Engineer: The target is an HMA domain-containing protein from Aeropyrum: MDNTVCGEACGAVVSMLESMGFTVSVSRESYATLTGGVARRDVVRGIRTSPQPAKVSVYLRGDGSIGKVHIFVRGSLGSPRLEALEEAGASVDEVDGDTIITVKRLRLEDLGGILAIVF

The starting nanobody, numbered sequentially, is: QVQLVESGGGLVQAGGSLRLSCAASGFTFDPDLMAWYRQAPGKEREWVAAIDDDGGETRYADSVKGRFTISRDNAKNTVYLQMNSLKPEDTAVYYCNVNVQGIWEPSRSYWGQGTQVTVSA

The predicted pose of the binder on its target:
């Protein structure tokens, strides 16, 4: 990772995930744009195996807000967590017995609340 | 298994209208971006219009602005292209394109089979 890769929003996400026990990596990834072109964005990914196997991907916009969050958790979530996530605007899917949570258009300061519901 | 099902092409006289549809399915995550491209005989494929999943923001190639309208039904993951005031130069195979962010992979682009639009003078 380059010494200058991680700006303020990126660094905040890294610190938050590390505080929750994730091993974190940062990359810049290409994506298709509305004008038929390709742009790049910062993606912060965390993985952990304990206390609960999970993976998190946070896709940052150029203005430091979050365009999307993907969360993978081994197994099912209980109804109280599912209800809280739906109230917070998340989509929750079950794939092969595991749980996938998607949140779109999230303010950086709201990420902690989403993660606290799941973890 | 990703599926893109296009429909709505055909033959129309100049000045006429057509509406293209593309239903997308088989994704773990809903497409972030849905778009239309076209390819006329002997030419390279060109971008026509796109719509995102964030508020439905749209963009159009200059050659179609004011005549074509892209829209999206998020519940069905279906994208539409309303084509009005058609000109012979709009004749092409029109392709649906969707872009999806995978769980642990870079974004992936998927293409439909294409639907022919022919505009007679």

Analyst: All structures and binding effects here are predicted, not measured.

Engineer: What do the binder edits A50F and Q101F do?

Analyst: A50 in CDR2 rests against target L34, while Q101 in CDR3 hydrogen-bonds to target R41 and touches Y59 and H70. The variant ranks far worse than the start, with no reliable pose. Phenylalanine may crowd position 50, and it cannot keep the hydrogen bond at 101.

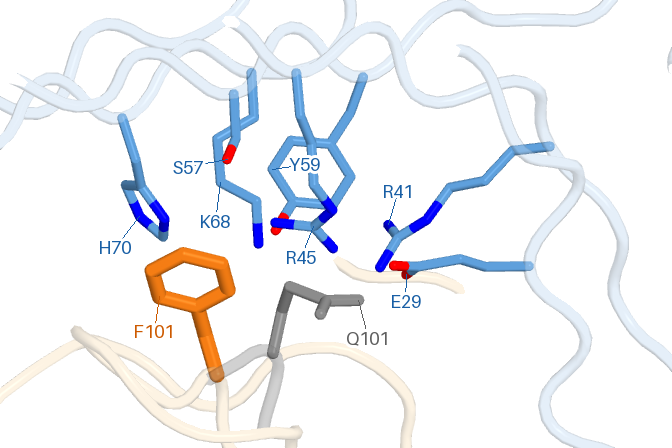
Q101F near target R41, Y59 and H70, with the old side chain gray, the new orange and target residues blue. The close-ups each come from a single predicted structure, whose polar contacts are dashed; the discussion ignores those that don't recur across predictions.

Engineer: What about L33G, D54Y and W104N?

Analyst: L33 in CDR1 covers target A32, T33 and L34, D54 pairs with target R61 and R105, and W104 lies against target R45 and K55. Predicted binding is far weaker. No clear pose emerges, plausibly because two large nonpolar side chains and a complementary charge disappear together.

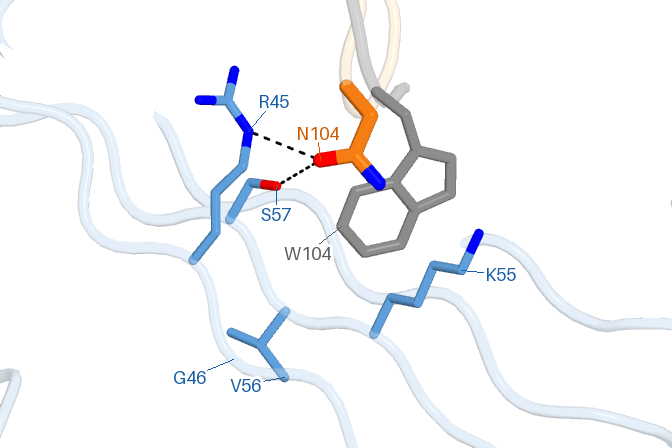
W104N near target R45 and K55.

Engineer: And the milder substitutions F29L, D52T and I103L?

Analyst: F29 touches target H70 and I100, D52 target L34, and I103 target I100. This trial ranks worse. Its placement is uncertain, so contacts cannot explain why.

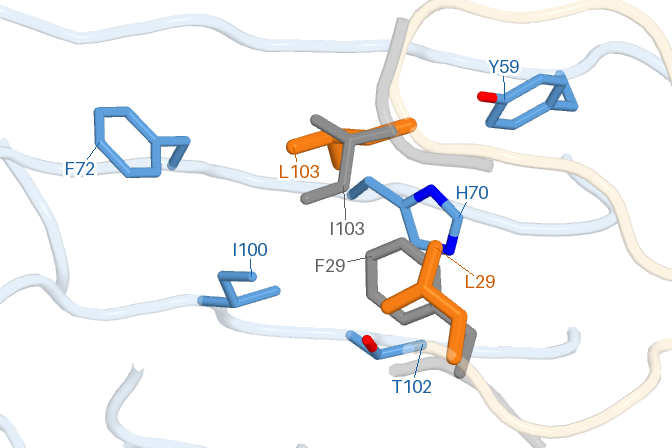
I103L and F29L near target H70, F72 and I100.

Engineer: L33E and D52A change two residues that touch target L34. What happens?

Analyst: The calculation strongly disfavors them and gives no dependable pose. Glutamate may be costly to bury against target A32 and L34.

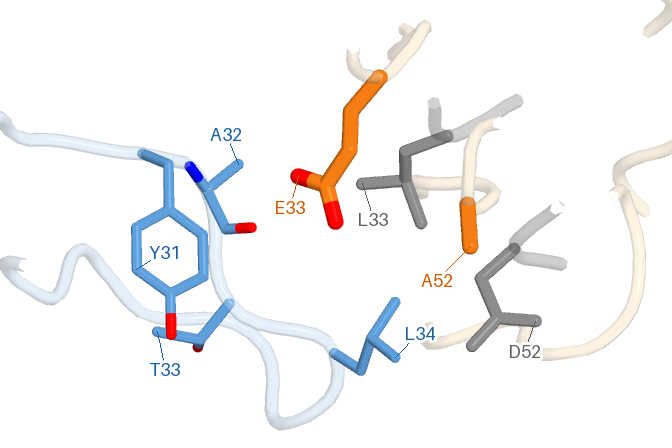
L33E and D52A near target A32, T33 and L34.

Engineer: Q101Y and I103L replace the glutamine bonded to target R41 and the isoleucine on target I100. How do they fare?

Analyst: The pair ranks better and becomes the running best. Y101 lies against target Y59, K68 and H70 and hydrogen-bonds to K68. L103 meets target K55 and F72, its backbone bonding to S57. Binder D32 switches from target K68 to R41, and binder D53 picks up K68. Tyrosine's ring and hydroxyl probably suit this partly aromatic, partly polar patch, though neither edit is isolated.

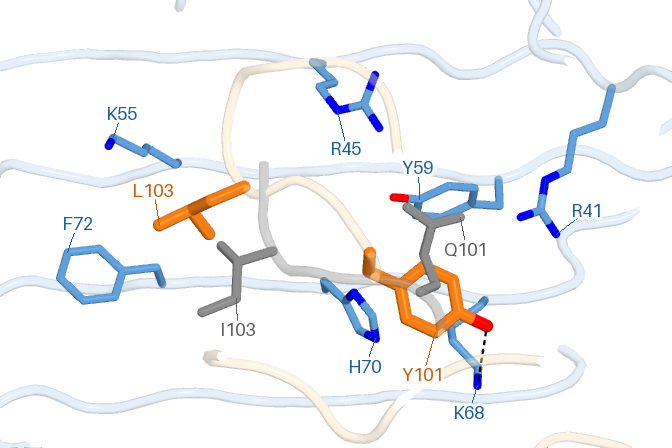
Q101Y and I103L near target K55, Y59, K68 and F72.

Engineer: Carrying those forward, what about D32S, D53S and R59Y?

Analyst: The aspartates form salt bridges with target R41 and K68, and binder R59 leans on target L34 and T35. The variant underperforms badly in silico and has no convincing pose. Removing two acids facing a basic surface is a likely cause.

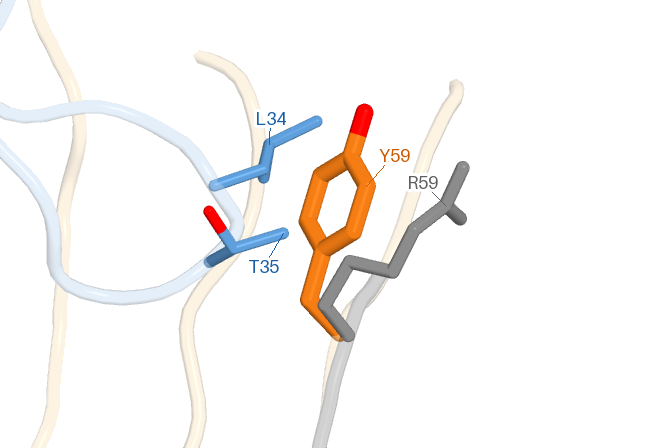
R59Y laid onto the earlier pose, near target L34 and T35.

Engineer: R59V and Y101K replace that same arginine and the tyrosine bonded to target K68. What follows?

Analyst: Predicted binding is much weaker, with the pose unresolved. Lysine gives up the ring and may be repelled by target R41 and K68.

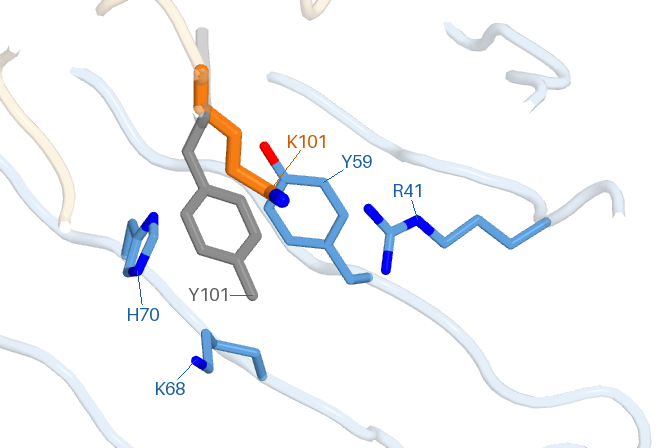
Y101K laid onto the earlier pose, near target R41, Y59 and K68.

Engineer: And the opposite charge, Y101E, with L103I? The tyrosine touches target Y59, K68 and H70, and the leucine target K55 and F72.

Analyst: This ranks far worse. The pose shifts, with E101 forming salt bridges to target R45 and K55 and hydrogen bonds to S57, Y59 and H70. I103 still touches target F72. The new polar contacts may not repay the cost of stripping water from glutamate and losing the ring.

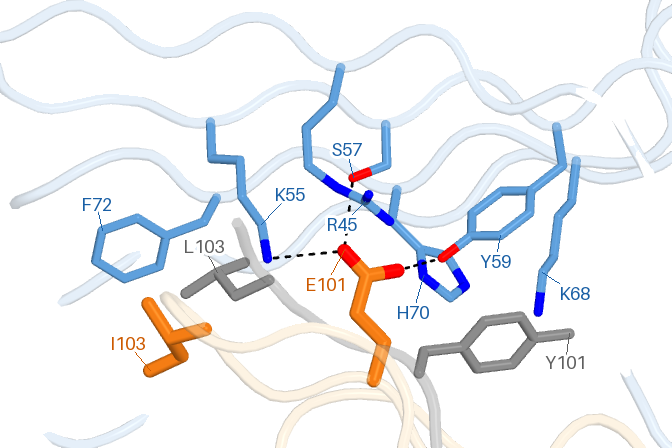
Y101E and L103I near target R45, K55, Y59 and F72.

Engineer: What do G102S and L103F do?

Analyst: G102 only grazes target R45, S57 and Y59, while L103 sits on target K55 and F72. The pair is heavily disfavored by the calculation. No pose is trustworthy, but phenylalanine may be too bulky here.

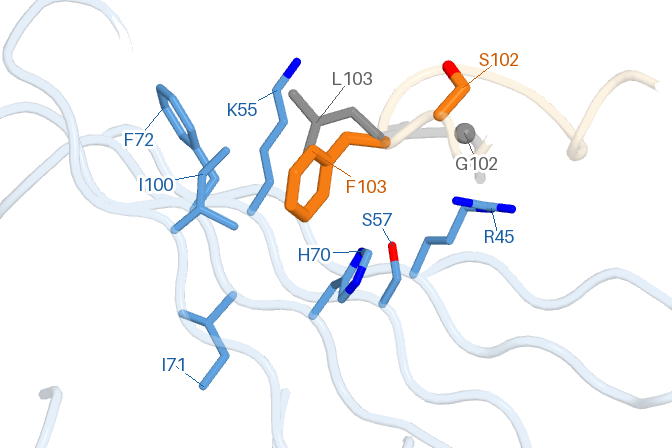
L103F and G102S near target K55, S57 and F72.

Engineer: How about D53S, Y101F and G102N? Binder D53 and Y101 both engage target K68, and the glycine makes little contact.

Analyst: They rank far worse, without a settled pose. Losing both the acid and the hydroxyl that meet K68 could matter, as could losing glycine's flexibility.

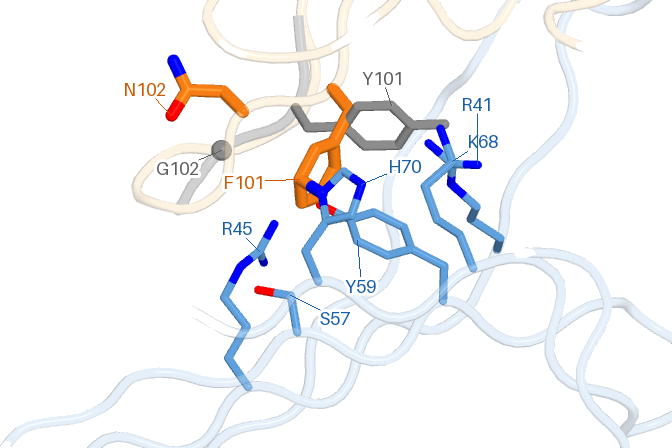
Y101F and G102N near target R45, Y59 and K68.

Engineer: And F29Y with I51L? F29 rests on target H70 and I100, while I51 just brushes target L34.

Analyst: Predicted binding is weaker. Y29 makes no consistent contact, L51 remains peripheral, and the links from binder D54 to target K104 and from Y101's hydroxyl to target K68 disappear. An added hydroxyl may fit poorly beside nonpolar I100.

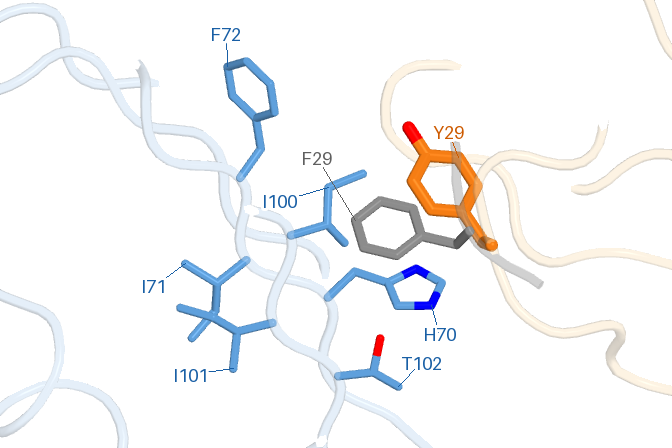
F29Y near target H70 and I100.

Engineer: What comes of L33V, D53L and L103Y?

Analyst: L33 covers target A32 through L34, D53 pairs with target K68, and L103 contacts target K55 and F72. The variant greatly underperforms in silico and cannot be placed reliably. Shorter reach at 33, lost charge at 53 and extra bulk at 103 could each contribute.

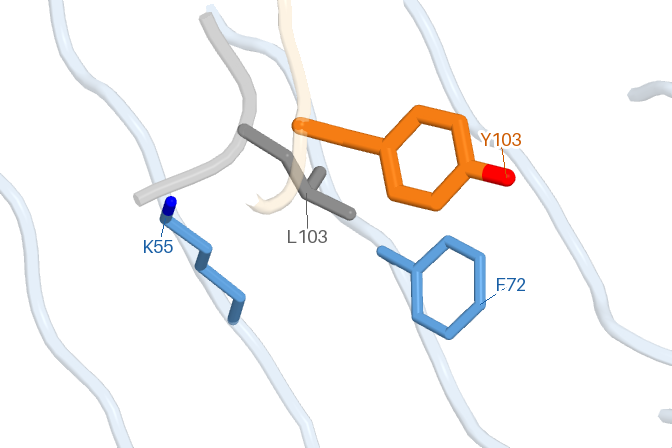
L103Y near target K55 and F72.

Engineer: What about Y101Q with S107P?

Analyst: Y101 hydrogen-bonds to target K68, and S107 to target Y59 and, through its backbone, E29. This trial ranks worse. Q101 bonds to target R41 and Y59, while P107 touches target Y31. The result fits a preference for tyrosine at 101, but proline also removes the serine's bonds.

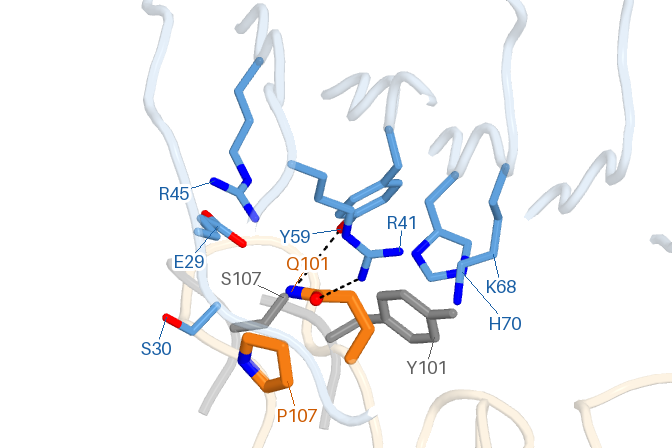
Y101Q and S107P near target E29, R41 and Y59.

Engineer: D54F and S107K replace the acid paired with target K104 and the serine bonded to target E29 and Y59. How do they rank?

Analyst: Far worse, with no credible pose. Both make the binder more positive, which probably suits this basic surface poorly.

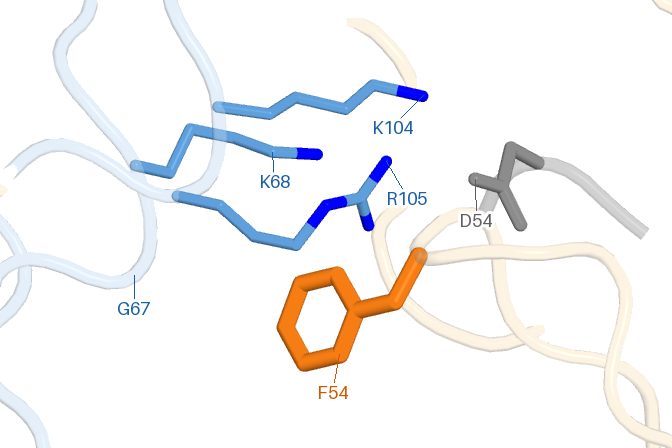
D54F laid onto the earlier pose, near target K104 and R105.

Engineer: And F29L, L33F and G102D?

Analyst: F29 touches target H70 and I100, L33 covers target A32 through L34, and G102 skims target R45, S57 and Y59. The variant outperforms the running best in silico, so all three edits carry forward. L29 and F33 keep the same partners, and D102 hardly touches the target. Binder D32 returns from target R41 to K68, D53 loses its bridge to K68, and Y101 gains a hydrogen bond to R41. Broader coverage by F33 or added negative charge near target R45 may help, but the effects cannot be separated.

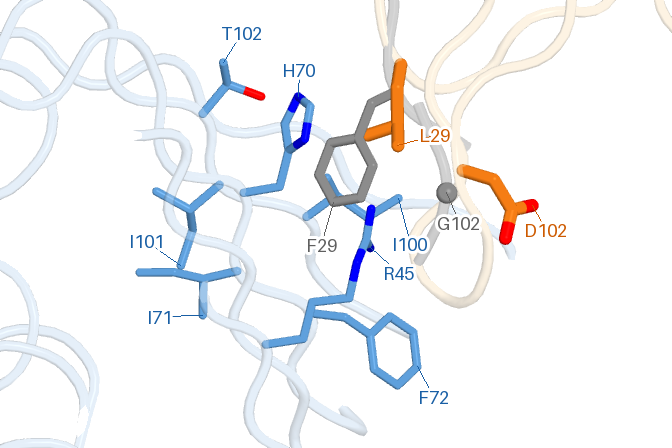
F29L and G102D near target R45, H70 and I100.

Engineer: From there, what do F33I, D52S and L103I do?

Analyst: F33 spans target A32 through L34, D52 grazes L34, and L103 rests on target F72. Predicted binding is far weaker. S52 meets target L34 and I103 gains backbone bonds to target R45 and S57, but I33 misses A32. The bridge from D54 to target K104 and the bond from Y101 to target R41 also vanish, and these losses may outweigh the gains.

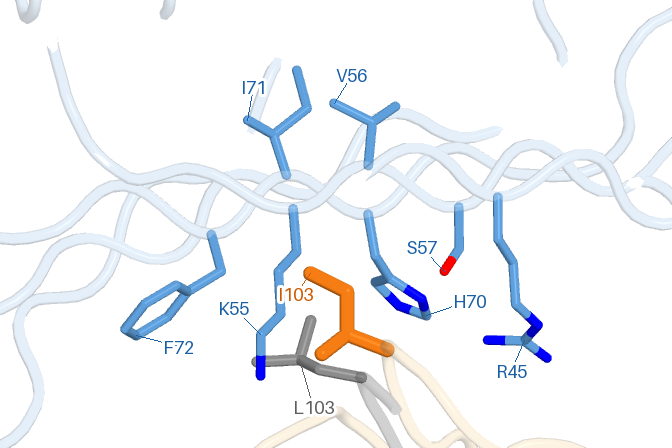
L103I near target R45, K55, S57 and F72.

Engineer: What about L29Y and R59I? The leucine contacts target H70 and I100, and the arginine target L34 and T35.

Analyst: The calculation strongly disfavors the pair and leaves the pose uncertain. Tyrosine may again be a poor fit at 29, and isoleucine may lack arginine's reach.

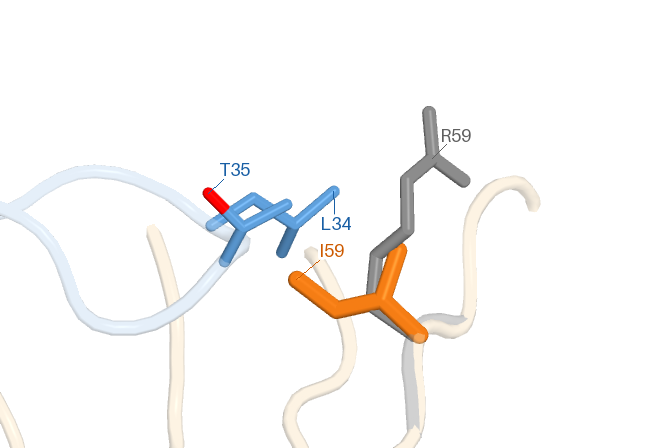
R59I laid onto the earlier pose, near target L34 and T35.

Engineer: Which design ranks best overall?

Analyst: The one carrying F29L, L33F, Q101Y, G102D and I103L. It ranks far better than the start, with moderate confidence in its predicted interface: QVQLVESGGGLVQAGGSLRLSCAASGFTLDPDFMAWYRQAPGKEREWVAAIDDDGGETRYADSVKGRFTISRDNAKNTVYLQMNSLKPEDTAVYYCNVNVYDLWEPSRSYWGQGTQVTVSA

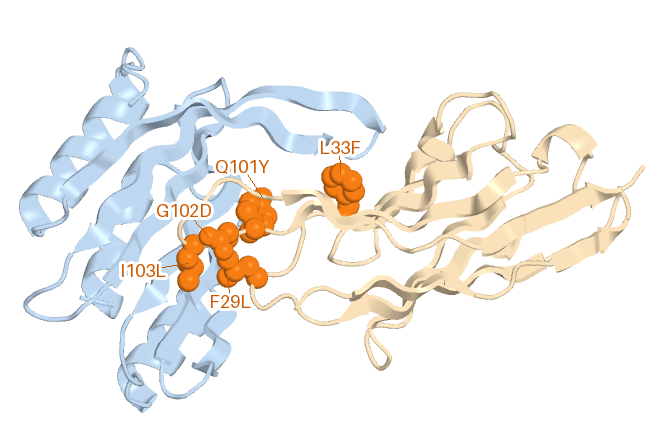
The final complex, with the target pale blue, the binder pale orange and side chains that differ from the start as orange spheres.

Engineer: What does this target want from a binder?

Analyst: The predictions favor nonpolar packing flanked by acids. In CDR3, that means tyrosine at 101 against target R41, Y59, K68 and H70, leucine at 103 on target F72, and tryptophan at 104 on target I47 and K55. In CDR1, they favor leucine or phenylalanine both at 29, on target H70 and I100, and at 33, over target A32 through L34. Binder aspartates 32, 53 and 54 meet target K68 and K104, while binder W47 and R59 cover target L34 through G36.

They disfavor removing those acids, replacing R59, shrinking residue 33, or placing a charge at 101, tyrosine at 29 or a ring at 103. Every trial combines edits, so each single-position preference remains an inference.